Student: The target is a DUF3846 domain-containing protein, possibly just one domain of it, and the binder is a nanobody.

Target sequence: MAFSEETARLIFMNELEVDIMKQIKVLRIKAHCYPEIVRIPLSLDSLQKEVSGPIQATYPWDDPVAMICNEEGKLLGCSMDNFNRTLLSDDGTPIDVIAGTFLIVGLTEDDFGSLSPELLEKYEKLFHRPEKFWVEVDASGQSHLKIDYCEPEEQ

Starting nanobody: QWQLVESGGGLVQAGGSLRLSCTASGFTFSDLRMGWYRQTAGNEREWVAFISRSGNTYYADSVKGRFTISRDNAKNTVYLQMNSLKPEDTAVYYCAAIPKDAVAYGGRPAFYWGQGTPVTVSS

The predicted pose of the binder on its target:
């Protein structure tokens, strides 16, 4: 595919701009995978690409961290493949199920930021084991959500 | 309506001390994670210190060992004790809060900000 000189120049300038954007070191957690430590550009576009949609930030823990997820993650229908991890509070109480890829990011800057090595280790351990989710229907017709650990997918 | 009000700023000689206070109203104070930030003219706001709801503290490297953040839930107040002040500590200091149930949309953290209190450290 051939580009005009103007178009090629604009594409090149965009690549340079991305290369100089602030980078943050964060934790990325995909369904059925071990957590990954990654460096990503700090921008709305980058965060939305990571979670595949509009972002929502919540603060379920006492540490200076945020959880970033897809605002619309649970709207993807009944597929249990999109359910990622059980969300636990600081005291270990289940409070939610997280759908889709999510990030753990730092809050020790005036925007979202990097995680310290200590916080990276803590949350990697918290979310280390991938989970699987399915529904069982009992004899009375009631649905029960089942959760167990799974092997990282042969992904 | 909520309010975060800083006080205690002023002019101080290098090597001196100041204590900043931030009083919160319109919140359940025990639900707040609190921080101090500072800003010089023409620069981005810089994080200084953070205190969790349970009292765990975190400090920027530039202030570690000199500044102490603390909280008094009975007085709805967070403090920043600043010792061994240097001219480079000159800035406007802002109190910040994130309630435990906060939710942010649109790519920025859900900070609630005070109005700021100026600190000048003369050499």

What is the site like?

Tutor: It centres on a target strand, Ile55 to Thr58, and the following loop, which carries Tyr59, Trp61, Asp62, Asp63 and Pro64. Another acidic loop, Leu107 to Phe112, also contributes. Numbering runs sequentially along each chain, with no antibody scheme. All structures and binding effects here are computed rather than measured, so they may be mistaken.

Student: The first candidate is R108S. In the binder's CDR3, Arg108 lies against target Asp111 and forms a salt bridge with it. What happens?

Tutor: Predicted binding is essentially unchanged, and the starting design remains the current lead. Ser108 only grazes target Asp111 and Phe112. The salt bridge seems dispensable, perhaps because water satisfies those charges nearly as well.

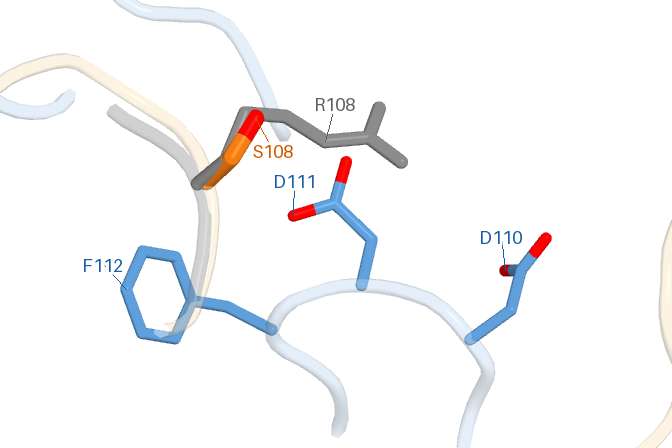
R108S near target Asp110, Asp111 and Phe112, with the old side chain gray, the new one orange and target residues blue. These views use one predicted model apiece and draw its polar contacts as dashes; the text counts only contacts that most of the models share.

Student: What about A102V? Ala102, also in CDR3, rests against target Tyr59.

Tutor: That candidate is predicted to bind much more weakly. It cannot be placed reliably on the target, so its contacts are unknown. Possibly the space beside Tyr59 fits a methyl group but not a branched valine.

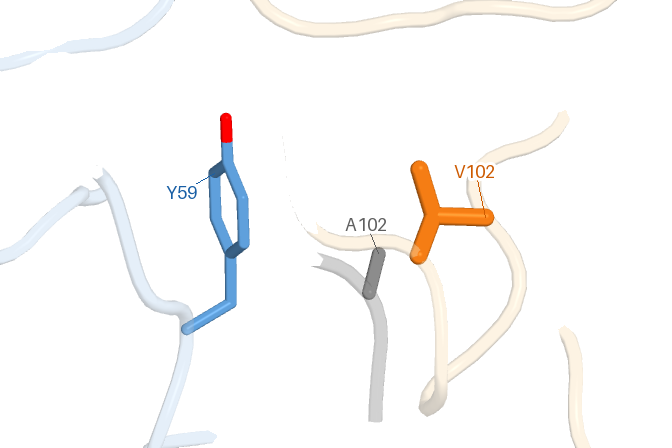
A102V beside target Tyr59.

Student: In CDR2, Phe50 sits against target Pro64. How does F50V fare?

Tutor: The modelled interface deteriorates sharply, and no dependable binding arrangement emerges. Aromatic rings stack well on proline, and valine is probably too short to cover the same surface.

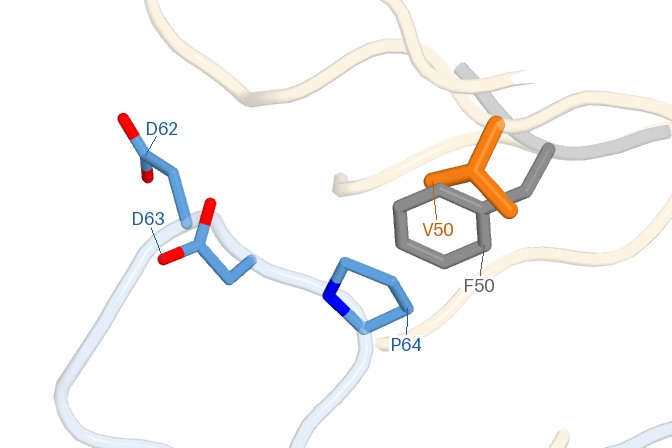
F50V with target Asp62, Asp63 and Pro64.

Student: And F50G, replacing that same ring beside target Pro64 with glycine?

Tutor: This is computed to be strongly unfavorable too, again with no trustworthy placement. Removing the side chain likely leaves a gap where the ring meets the proline.

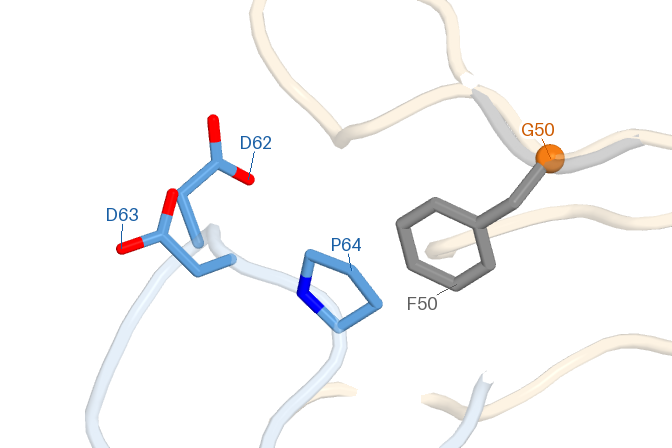
F50G laid onto the earlier design's pose, with target Asp62, Asp63 and Pro64.

Student: Ala110 in CDR3 touches target Tyr59 and hydrogen-bonds to it through its own backbone. What does A110P do?

Tutor: Predicted binding is reduced, and the new contacts are uncertain. Proline lacks an amide hydrogen and restricts the backbone, so it may disturb that bond or the loop's shape.

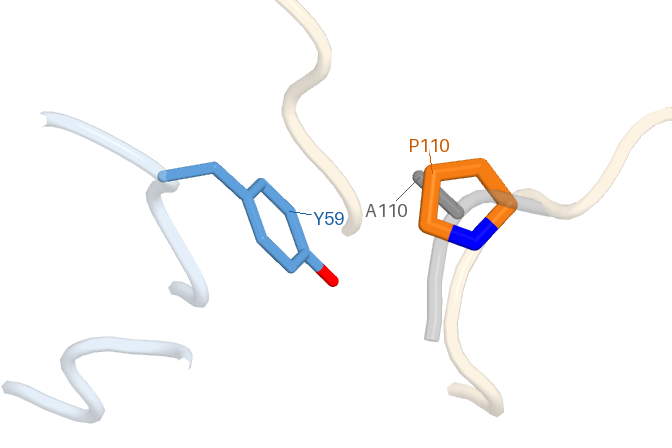
A110P next to target Tyr59.

Student: Tyr105 in CDR3 hydrogen-bonds to target Gln56 and leans on both Gln56 and Glu71. What follows from Y105S?

Tutor: The modelled interaction stays about as strong, so the current lead keeps tyrosine. Ser105 gives up those contacts but hydrogen-bonds to target Glu71, which may compensate for the missing ring.

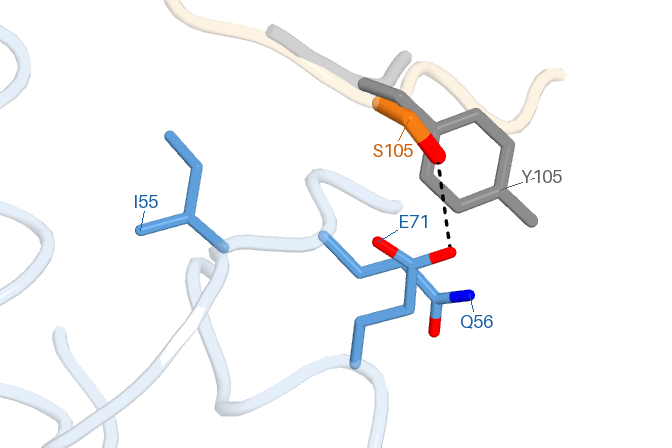
Y105S with target Ile55, Gln56 and Glu71.

Student: How about R108G, at the binder arginine that pairs with target Asp111?

Tutor: Predicted binding is greatly reduced, with no reliable picture of the complex. Since serine is tolerated, losing the salt bridge is an unlikely explanation. Glycine may loosen the loop, or the position may need a polar side chain.

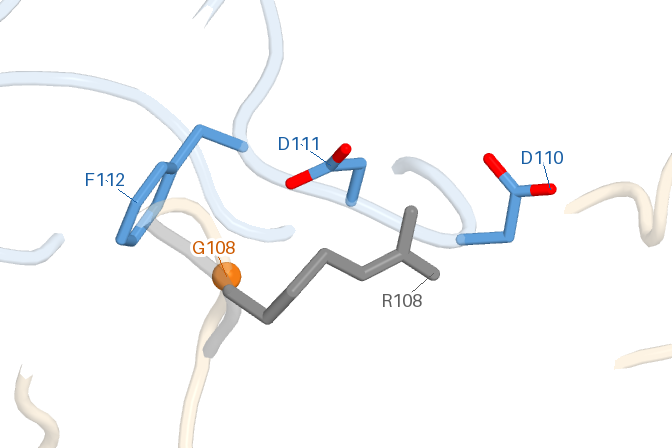
R108G near target Asp110, Asp111 and Phe112.

Student: F50K puts a lysine in place of the binder ring on target Pro64, near the acidic residues. What is the result?

Tutor: The modelled interaction gets weaker, though less severely than with valine or glycine. Its geometry is too uncertain to show any salt bridge. Lysine's long chain might replace part of the ring's bulk, but it offers no flat face.

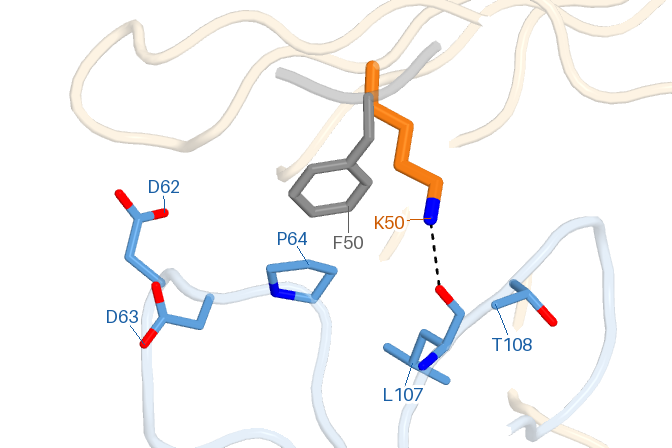
F50K among target Asp62, Asp63, Pro64, Leu107 and Thr108.

Student: Gly106 in CDR3 only brushes target Leu44 and Ile55. What does G106S give?

Tutor: It is predicted to bind more tightly and becomes the current lead. Ser106 makes just a glancing contact with target Leu44, so the contacts don't explain the gain. Serine is less flexible than glycine and might steady the loop.

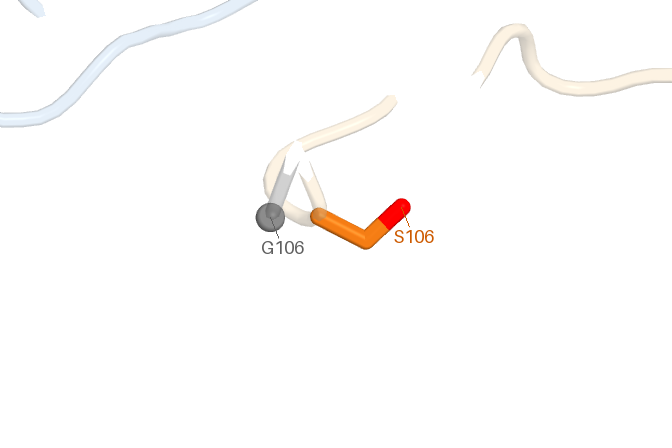
G106S, with no target residue close enough to be drawn.

Student: With Ser106 carried forward, consider G107D. Binder Gly107 lightly touches target Leu44, Leu47, Ile55, Asp111 and Phe112.

Tutor: The swap is computed to be unfavorable. Asp107 rests on target Leu44 and hydrogen-bonds to its backbone, while a like-charge approach between binder Glu44 and target Asp110 disappears. Those changes sound helpful and don't account for the loss. There may be a greater cost in putting a charge among mostly hydrophobic residues, or in restricting the backbone here.

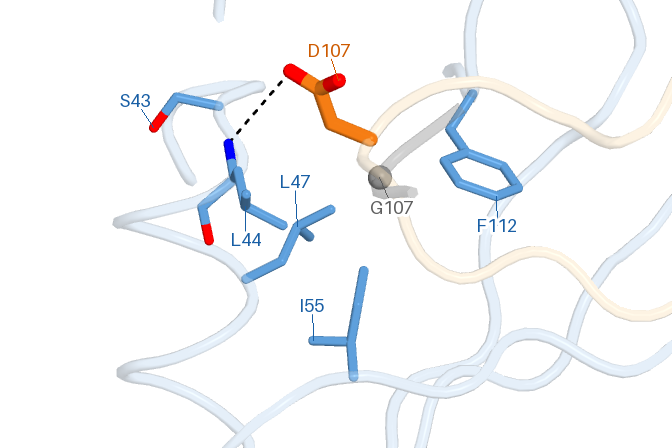
G107D with target Ser43, Leu44, Leu47, Ile55 and Phe112.

Student: In the current lead, Arg108 still lies against target Asp111 and makes its salt bridge. What about R108L?

Tutor: This candidate is predicted to bind far more weakly, and its position on the target is unresolved. Unlike arginine or serine, leucine has no side-chain hydrogen bonding, which plausibly makes it a poor neighbor for a charged loop.

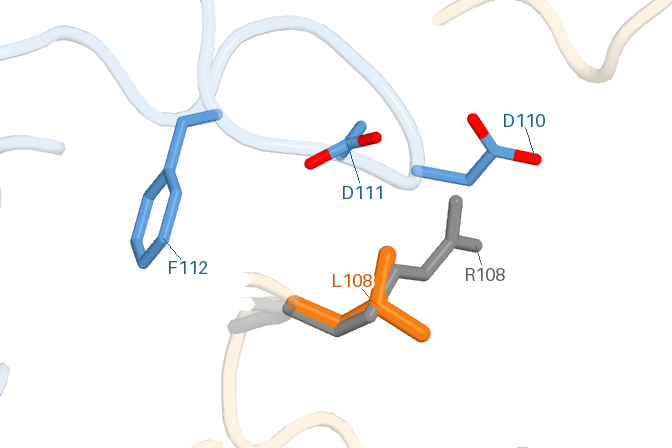
R108L beside target Asp110, Asp111 and Phe112.

Student: Arg33 in CDR1 hydrogen-bonds to the backbone of target Tyr59 and Trp61, and presses against Tyr59 and Asp62. How does R33N compare?

Tutor: Predicted binding is about the same, so the swap is not kept. Asn33 merely skims target Trp61, Asp62 and Asp63. Arginine's hydrogen bonds apparently bring little net benefit, perhaps because partly burying its charge offsets them.

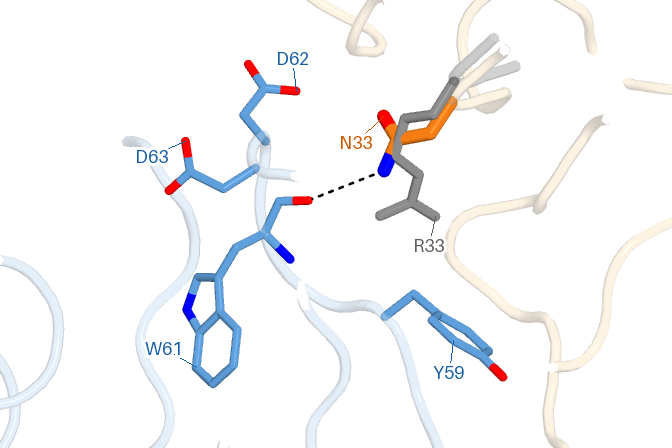
R33N with target Tyr59, Trp61, Asp62 and Asp63.

Student: And R33M, replacing that same arginine and its bonds to the target backbone with methionine?

Tutor: The modelled interface improves, and the current lead now carries Met33 along with Ser106. Met33 lies against target Asp62. Nearby, binder Arg53 gains a hydrogen bond to the backbone of target Trp61 and closer contact with Asp62. Methionine may preserve packing that asparagine cannot, while leaving room for Arg53 to settle in.

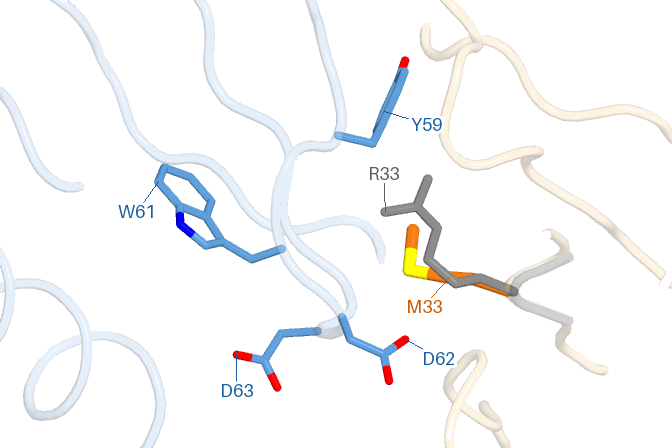
R33M near target Tyr59, Trp61, Asp62 and Asp63.

Student: Ser52 in CDR2 touches target Asp62 and hydrogen-bonds to it. What happens with S52E?

Tutor: The modelled interaction gets much weaker, leaving no credible bound arrangement. Glutamate replaces a small hydrogen-bond donor with a larger negative group, which probably both crowds and repels Asp62.

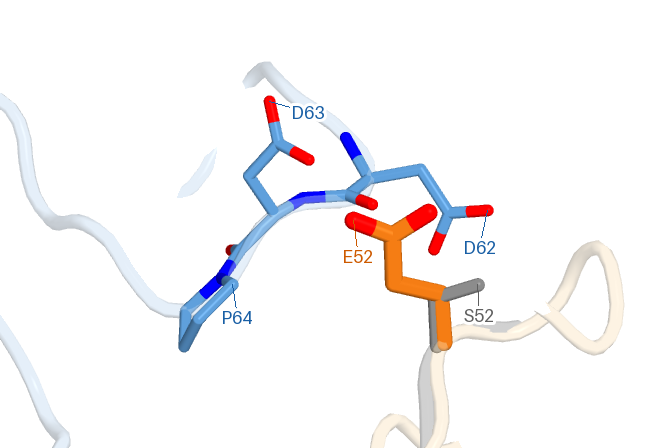
S52E laid onto the earlier design's pose, with target Asp62, Asp63 and Pro64.

Student: Binder Tyr58, in CDR2, hydrogen-bonds to target Asp63 and rests on Pro64. What does Y58F change?

Tutor: Predicted binding is more or less unchanged, and the current lead stands. Phe58 loses the hydrogen bond but stays against Pro64, suggesting that the hydroxyl adds little.

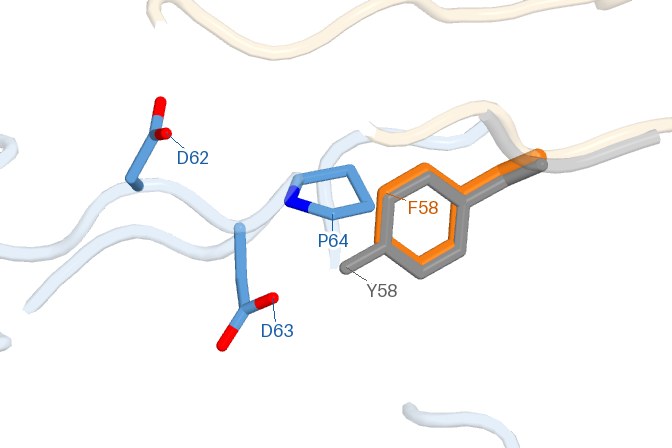
Y58F beside target Asp62, Asp63 and Pro64.

Student: Binder Arg108 now hydrogen-bonds to the backbone of target Asp110, besides touching and pairing with Asp111. What about reversing its charge with R108D?

Tutor: The modelled interaction holds roughly steady, so arginine stays. Asp108 sits near the like charge of target Asp111, and binder Ala110 loses its packing against target Tyr59, so the contacts don't explain the tolerance. Across the swaps here, having a polar side chain seems to matter more than its charge.

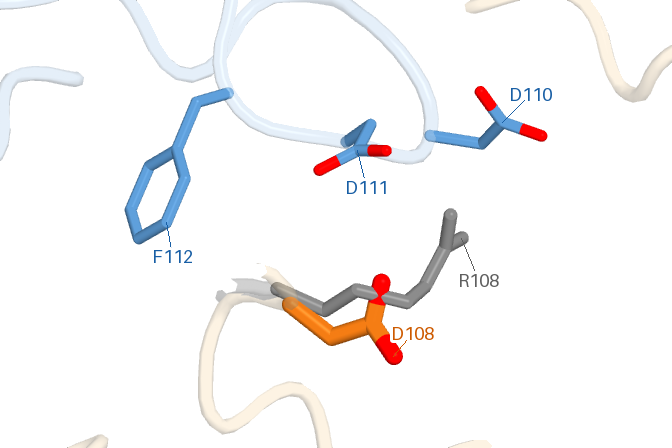
R108D with target Asp110, Asp111 and Phe112.

Student: Which design comes out best overall?

Tutor: The one combining G106S and R33M. It is predicted to bind much more tightly than the starting nanobody, with moderate confidence in the modelled interface.

Final nanobody: QWQLVESGGGLVQAGGSLRLSCTASGFTFSDLMMGWYRQTAGNEREWVAFISRSGNTYYADSVKGRFTISRDNAKNTVYLQMNSLKPEDTAVYYCAAIPKDAVAYSGRPAFYWGQGTPVTVSS

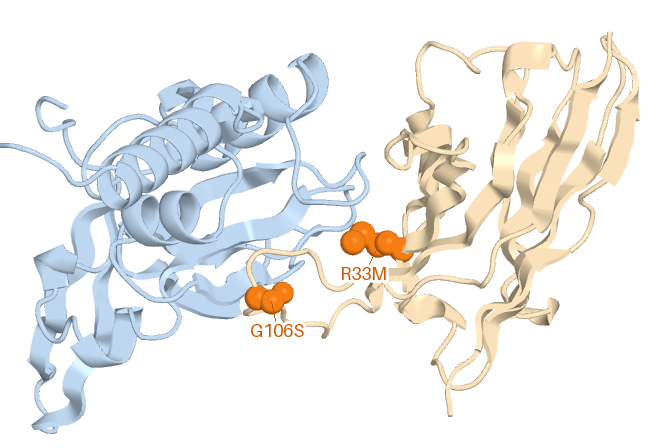
The whole final complex, with the target pale blue, the binder pale orange and the changed side chains, Met33 and Ser106, as orange spheres.

Student: So what does this target want from a binder?

Tutor: The predictions favor hydrogen-bond donors around target Asp62, supplied by binder Ser52, Arg53 and Ser54, with Arg53 adding a salt bridge and an uncharged Met33 alongside. They also favor aromatic rings against target Pro64: phenylalanine at binder position 50, and tyrosine or phenylalanine at 58.

In CDR3, Ile98, Ala102 and Ala110 gather around target Tyr59, Ala104 pairs backbones with target Ala57, and Pro109 rests on target Leu107, Asp111 and Phe112. Framework Tyr37, Arg45 and Trp47 meet that same acidic loop. Of these binder positions, only 102 and 110 are probed by swaps, and alanine is favored at both. The predictions also prefer serine at 106, glycine over aspartate at 107, and a polar residue at 108, while 105 accepts tyrosine or serine.

They disfavor removing the binder's ring at 50, or introducing glutamate at 52, valine at 102, glycine or leucine at 108, or proline at 110.